Client: Here are the two sequences. The target is a YopX domain-containing protein from Flavobacteriia, possibly just one domain of it: MQEARFRLRNDHHIVGYRRMHGQRAYFSKDGLWWNGDPLHGFWEDAWTGLKDRNNQYLYVQDIVEFEPTEGSGIRLGVLEQRGSDLGIRCMEEDILYPLNAFGFPLFHGRELRWISYLFLQDR

The starting design is a 91-residue minibinder: MRELIEREVREVVEERFPDLSPEEREKIVEESTNLFAFIAAAANLGDGELSKIRRRIRALFSDEGVKEIRKYFGGRRSRRPQRYPAPRRRR

This is the structural model for those sequences.
């Protein structure tokens, strides 16, 4: 099951979303109705493959709550892509926790809660 | 803490992968231990806190995790073992 999904944005606002099926692109302004005209954004934030506990799609540049280990305390992290690797960068300690090991997700989406977009924090 | 994590990982790997060669199992043990040792260090877990990471270790070696591990280590591509940087020190 392969889905390439991207959030399209210009600096600080979301233009829409693009989903790839094979070599065809499908666009949506709201991520729900994929019958829209082509959209363009300067930045494309890749979908991490995860949805949070509220079933929200989680993209690179999203800020989430997560707990690194059981009982370690809830922390804020930024979903980040470094090359082909995805991780959660703990904002407080600047530590990148891997999202996957051997193709298996280390965090279940229900352990995560979407909070904000990093690109709105740069204002 | 690394020795404690390695013991836990090795026990599970020997249980879940009896069909693999010792060399193949050792590779899984090494890479998994590196990962969880990194996470434990990043989360400041002491030796008495192994229980705080055990759930993640067991999840990786669940039925679903074992399937993904078999794909990853049984793949045809040559790859470097993943290494994790040391956690950054606080001032």
């Amino acid at each position: 099951m392969q889905e390439a999904r991207f959030r399209l944005r210009n600096d600080h606002h979301i233009v829409g979303y693009r989903r790839m099926h094979g070599q065809r692109a499908y666009f949506s302004k709201d991520g729900l109705w994929w019958n829209g005209d082509p959209l363009h954004g300067f930045w494309e934030d890749a979908w991490t493959g995860l949805k949070d506990r509220n079933n929200q799609y989680l993209y690179v540049q999203d800020i989430v709550e997560f707990e690194p280990t059981e009982g370690s305390g809830i922390r804020l992290g930024v979903l980040e892509q470094r090359g082909s690797d995805l991780g959660i960068r703990c904002m407080e300690e600047d530590i990148l926790y891997p999202l996957n090991a051997f193709g298996f997700p280390l965090f279940h989406g229900r352990e995560l809660r979407w909070i904000s977009y990093l690109f709105l924090q740069d204002r | 803490m690394r020795e404690l994590i390695e013991r836990e990982v090795r026990e599970v790997v020997e249980e879940r992968f009896p069909d693999l060669s010792p060399e193949e199992r050792e590779k899984i043990v090494e890479e998994s231990t590196n990962l969880f040792a990194f996470i434990a260090a990043a989360a400041n877990l002491g030796d008495g806190e192994l229980s705080k990471i055990r759930r993640r270790i067991r999840a990786l070696f669940s039925d679903e995790g074992v399937k993904e591990i078999r794909k990853y280590f049984g793949g045809r591509r040559s790859r470097r073992p993943q290494r994790y940087p040391a956690p950054r020190r606080r001032r």

Where do they meet?

Consultant: All structures and effects on binding here are computed, not measured. Binder helix 2 lies along the target's strand from Ile95 to Pro98. Helix 3 faces the target's loop around Thr69 and Glu70 and reaches its Glu111. Helices 2, 3 and 4 all touch a target loop carrying Phe102 and Phe104. Each trial mutates the baseline, meaning the best design so far.

Client: What do Ala42Ser and Glu68Lys do?

Consultant: They are expected to hurt badly, leaving no reliable binding pose. Binder Ala42 sits against target Ile95 and Tyr97, while binder Glu68 rests on target Phe104. A hydroxyl may be unwelcome in the first spot, or a reversed charge in the second, but the trial cannot separate them.

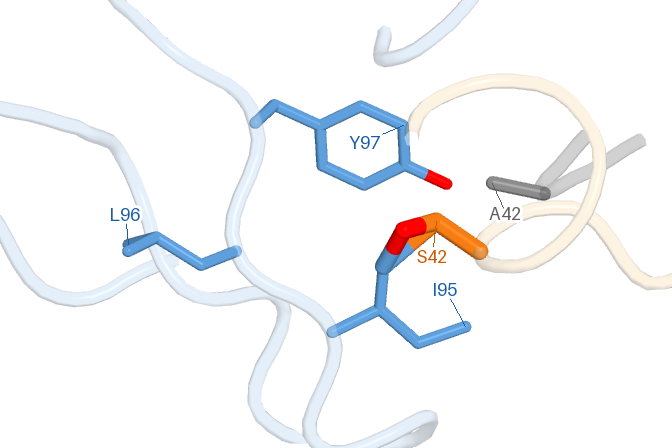
Ala42Ser beside target Ile95, Leu96 and Tyr97, with the old side chain gray, the new one orange and target residues blue. Dashes in these pictures mark polar contacts in a single prediction; the text goes by what most predictions agree on, which may be fewer bonds.

Client: And Ala59Arg with Leu60His, in helix 3?

Consultant: That pair is expected to help. Ala59 only grazes target Phe104, whereas arginine reaches a salt bridge with target Glu111, hydrogen-bonds to the Leu106 backbone and lies against His108. His60 gives up leucine's contact with target Phe102 but keeps Phe104, touches Ala101 and Leu106, and hydrogen-bonds to the Ala101 backbone. These polar links plausibly outweigh the packing lost at target Pro98. Both mutations enter the baseline.

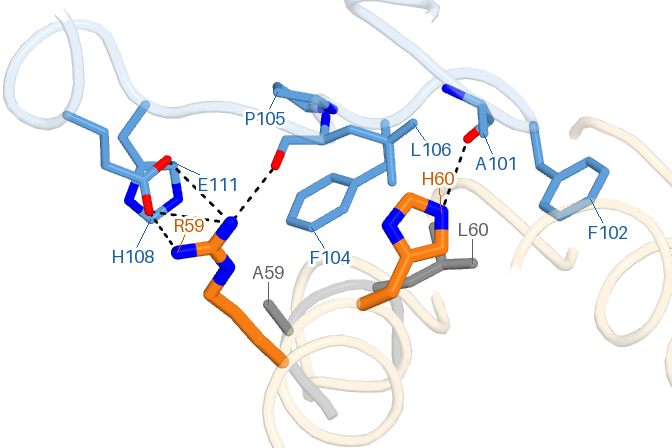
Ala59Arg and Leu60His with target Ala101, Phe104, Leu106, His108 and Glu111.

Client: What about Arg55Ala and Tyr84Ile?

Consultant: Expect them to hurt severely; the complex no longer has a dependable arrangement. Alanine cannot keep binder Arg55's salt bridge to target Glu70. Tyr84, in the binder's tail, only brushes target Pro98, so the lost charge is the more obvious suspect, though unproven.

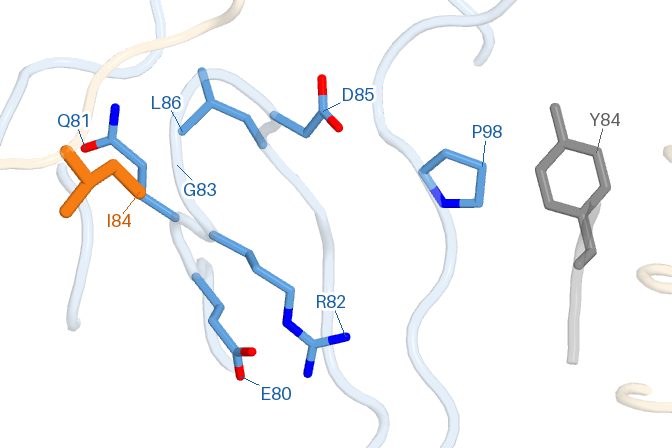
Tyr84Ile, superimposed on the baseline, near target Arg82, Gly83 and Pro98.

Client: Suppose helix 2 takes Phe38Leu and Ala42Tyr.

Consultant: This is expected to hurt greatly, with no clear pose emerging. Both binder residues touch target Ile95, and Ala42 comes close enough to target Tyr97 for a backbone hydrogen bond. Tyrosine could crowd that approach, while leucine offers less surface than phenylalanine.

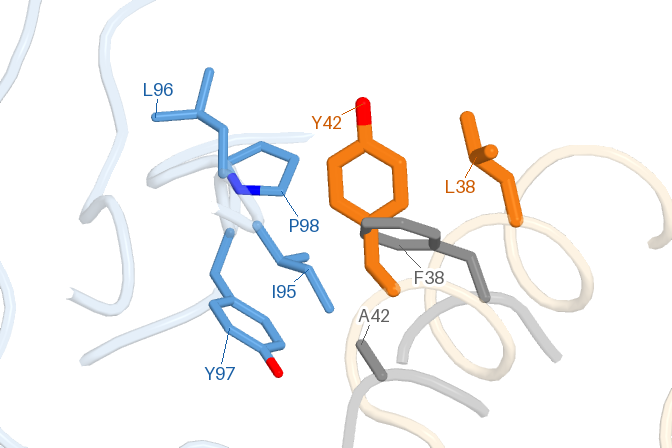
Phe38Leu and Ala42Tyr along target Ile95 to Pro98.

Client: How do Arg59Ile and Arg88Asp fare?

Consultant: They are expected to hurt a lot, and the binder's placement becomes uncertain. Isoleucine cannot reproduce arginine's bonds to target Leu106 and Glu111, although the starting design docks without them. In the tail, Asp88 would also bring negative charge near target Glu93 and Asp94.

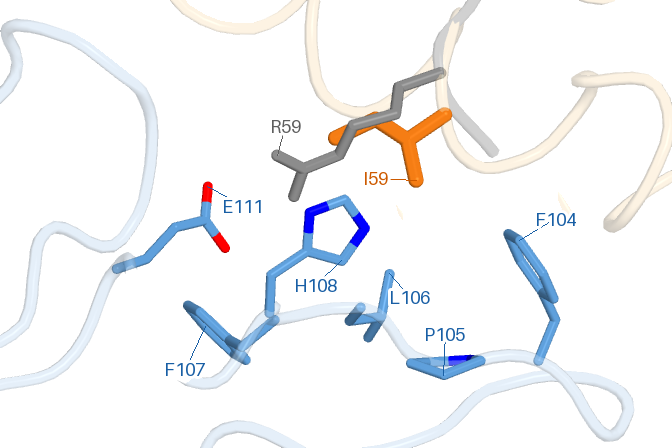
Arg59Ile, superimposed on the baseline, facing target Leu106, His108 and Glu111.

Client: Next is Glu31Arg with Leu45Tyr.

Consultant: The pair is expected to hurt sharply, yielding no trustworthy pose. Binder Glu31 lies against target Phe102, and Leu45, in the loop after helix 2, against target Thr69. Both replacements are bulkier, but these contacts don't reveal why the loss is so large.

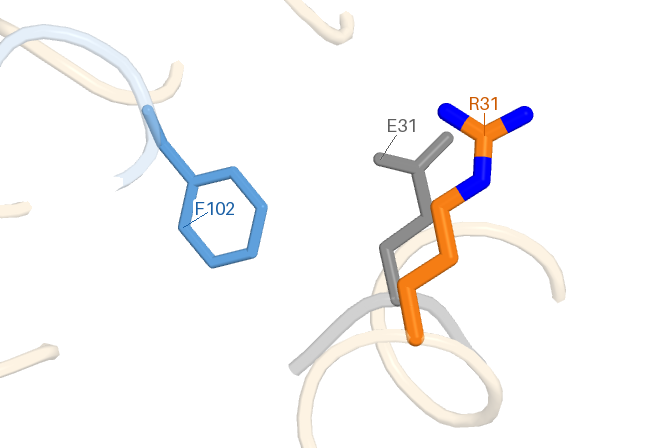
Glu31Arg, superimposed on the baseline, beside target Phe102.

Client: What happens with Leu35Phe and Arg59Lys?

Consultant: These are expected to hurt considerably, and no convincing complex forms in the model. Binder Leu35 fits against target Phe102 and Leu106, where a rigid ring might not. Lysine keeps position 59 positive, but may not bridge target Glu111 and the Leu106 backbone as arginine's forked tip does.

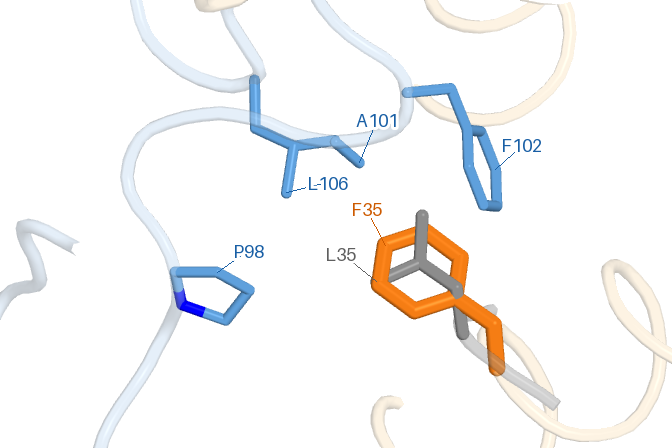
Leu35Phe, superimposed on the baseline, among target Pro98, Ala101, Phe102 and Leu106.

Client: Take Glu31Asn, Leu45Arg, Glu68Trp and Arg90Lys together.

Consultant: The set is expected to hurt heavily, with the docking unresolved. In the baseline, these binder positions touch target Phe102, Thr69, Phe104 and Glu92, respectively. With so much altered across the interface, no single cause stands out.

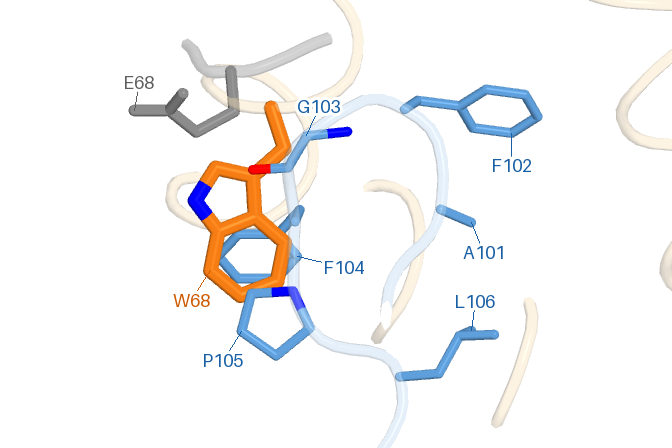
Glu68Trp, superimposed on the baseline, by the target loop from Ala101 to Leu106.

Client: And Phe38Asp plus Ala43Ile?

Consultant: They too are expected to hurt badly, giving no firm pose. Aspartate puts a charge where the binder's ring covers hydrophobic target Ile95. Branched isoleucine may also need more room than binder Ala43 has beside target Pro68.

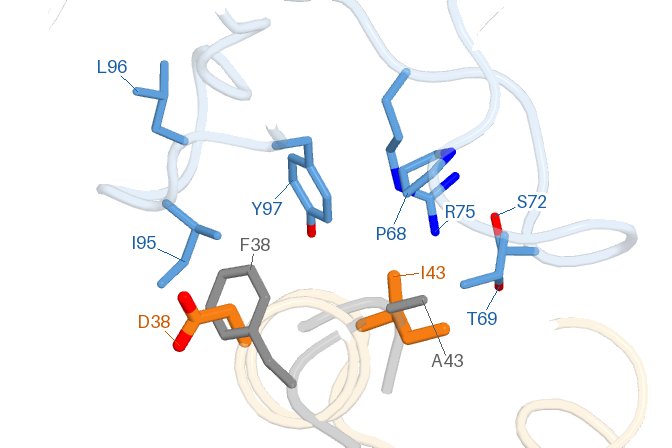
Phe38Asp and Ala43Ile near target Pro68, Ile95 and Tyr97.

Client: How about Ala43Pro with Glu64Tyr?

Consultant: That combination is expected to hurt substantially; the model cannot place the binder reliably. Proline lacks a backbone NH and could distort helix 2 where it meets target Pro68. Tyrosine adds bulk where binder Glu64, in helix 4, already touches target Phe104.

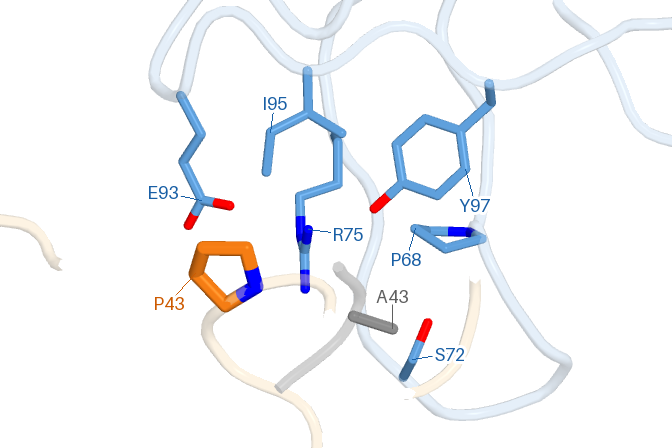
Ala43Pro, superimposed on the baseline, near target Pro68, Ile95 and Tyr97.

Client: What do Ile39Phe and Glu64Phe bring?

Consultant: They are expected to hurt a great deal, again without a settled pose. Binder Ile39 contacts target Leu106, and Glu64 contacts target Phe104. Aromatic rings sound suitable for such greasy partners, but there may be no space for them.

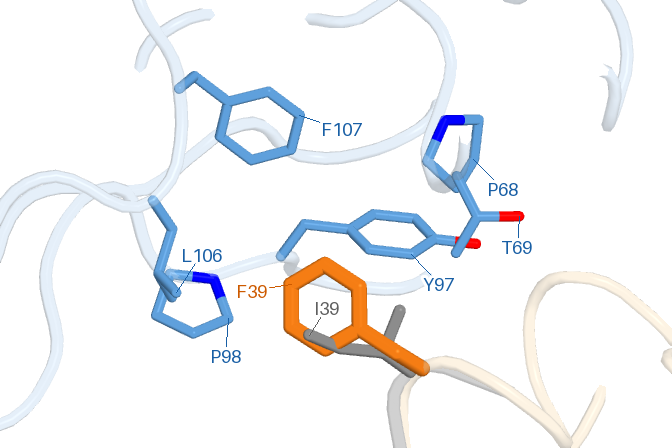
Ile39Phe among target Tyr97, Pro98, Leu106 and Phe107.

Client: Now Ser32Val and Ile69Leu?

Consultant: These are expected to help. Binder Ser32 in helix 2 and Ile69 in helix 4 hardly reach target Phe102, while valine and leucine both settle against it. A snugger hydrophobic pocket for that ring is the likely benefit, even though binder Arg59 now lies near the like-charged target Arg110. Both mutations are kept.

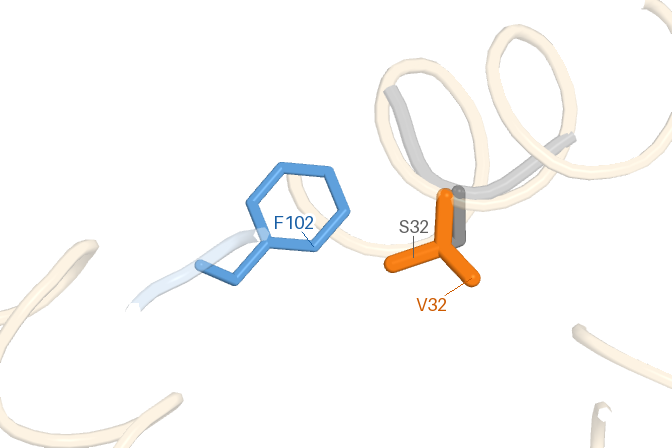
Ser32Val beside target Phe102.

Client: What is the outlook for Arg58Glu and Ser62Asn?

Consultant: They are expected to make little difference. Binder position 58 has no lasting target contact with either charge, and position 62 only skims target Phe104 before and after. Binder Arg59 is no longer close to target Arg110, without evident benefit. The baseline stays.

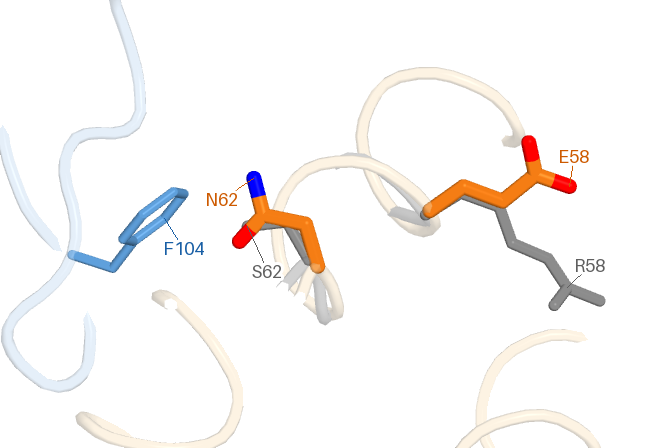
Arg58Glu and Ser62Asn with target Phe104.

Client: Consider Phe36Tyr, Phe38Tyr, Ala86Glu and Pro87Val.

Consultant: Together they are expected to help. Binder Phe38 is by now only loosely against the target strand; Tyr38 rests on target Leu96 and hydrogen-bonds to its backbone, as an added hydroxyl allows. Binder Ala43 also gains a backbone hydrogen bond to target Tyr97. Tyr36 loosens its contact with target Leu106, Glu86 makes no steady contact, and Val87 just brushes target Ile95. Better anchoring along the strand is a reasonable inference, though no mutation is isolated. All four are carried forward.

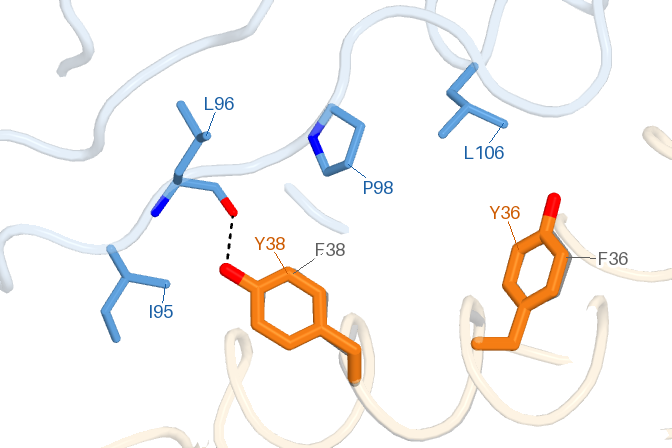
Phe36Tyr and Phe38Tyr with target Ile95, Leu96, Pro98 and Leu106.

Client: And Val32Asp, Tyr38Leu, Arg59Lys and Arg90Lys?

Consultant: This group is expected to hurt severely, and the binder docks differently. Asp32 leaves target Phe102 for a salt bridge with target Arg82. Leu38 touches target Tyr97 and Pro98 but loses the hydrogen bond to Leu96. Lys59 abandons target Leu106 and Glu111, and Lys90 contributes little. The new contacts apparently cannot replace the old anchors.

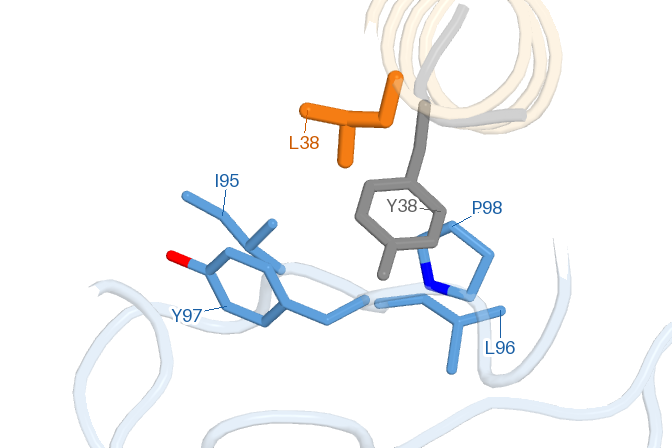
Tyr38Leu along target Ile95 to Pro98, with the two binders superimposed.

Client: What follows from Tyr36Lys, Lys52Thr, Glu68Ala and Arg88Lys?

Consultant: They are expected to hurt greatly, leaving the binding mode undefined. Binder Lys52 makes a backbone hydrogen bond with target Thr69 and lies across Gly71, while binder Glu68 touches target Gly103. Shorter side chains could weaken the packing at both loops. Positions 36 and 88 have little contact, and the blame cannot be assigned.

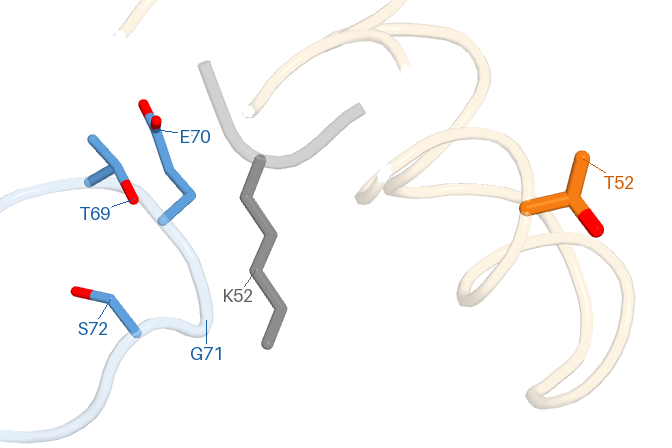
Lys52Thr, superimposed on the baseline, beside target Thr69 to Ser72.

Client: What about Glu68Lys with Leu69Glu?

Consultant: The pair is expected to hurt badly, with the binder shifting to another pose. Lys68 leaves target Gly103 and merely grazes Gly83. Glu69 loses leucine's contact with target Phe102 and finds no steady partner. A charge probably suits that hydrophobic pocket poorly, though Lys68 may share responsibility.

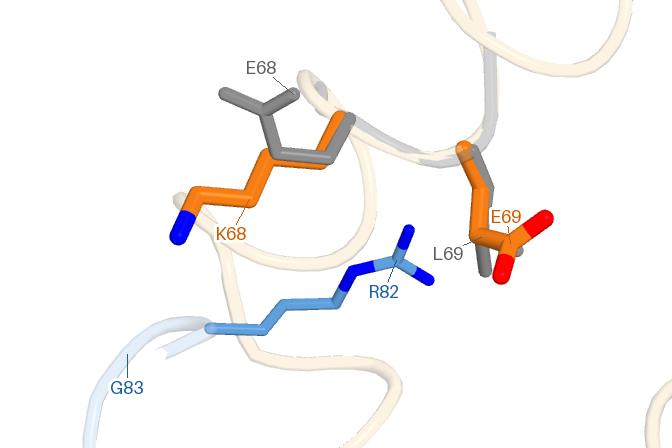
Glu68Lys and Leu69Glu with target Arg82 and Gly83, the two binders superimposed.

Client: Which design comes out best overall?

Consultant: The one carrying Ser32Val, Phe36Tyr, Phe38Tyr, Ala59Arg, Leu60His, Ile69Leu, Ala86Glu and Pro87Val. It is predicted to bind far better than the start, with a confidently modelled interface. Its sequence is: MRELIEREVREVVEERFPDLSPEEREKIVEEVTNLYAYIAAAANLGDGELSKIRRRIRRHFSDEGVKELRKYFGGRRSRRPQRYPEVRRRR

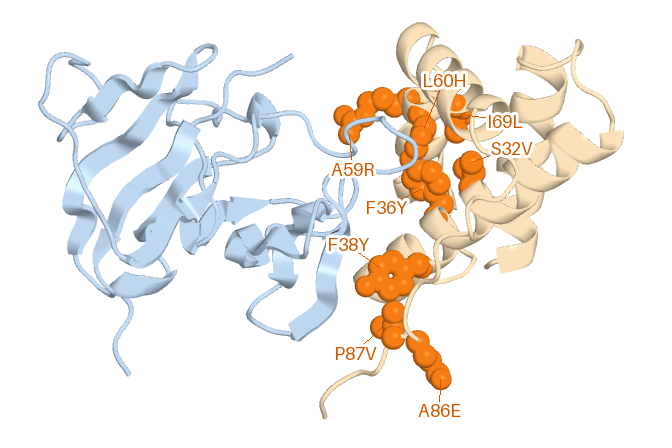
The final complex, with the target pale blue, the binder pale orange and side chains that differ from the start as orange spheres.

Client: So what does this target want from a binder?

Consultant: The predictions favor a close hydrophobic pocket around target Phe102, built from binder Val32, Leu35, Leu69, Tyr72 and Phe73, with Glu31 alongside. Along the target strand, they favor tyrosine at binder position 38, bonding to the Leu96 backbone, and small alanines at 42 and 43 beside Tyr97.

In binder helix 3, they favor arginines at 56 and 59, which pair with target Glu111 and bond to the Leu106 backbone, with Arg56 also reaching Glu70. Binder His60 sits against target Ala101 and Phe104, and Lys52 and Ile53 hold the target's Thr69 loop.

They disfavor charges at binder positions 32, 38 and 69, extra bulk at 35, 39, 42, 43 and 64, and replacing Arg55, Arg59 or Glu68, even with lysine in Arg59's case. Every trial combines mutations, so these position-by-position preferences remain inferences.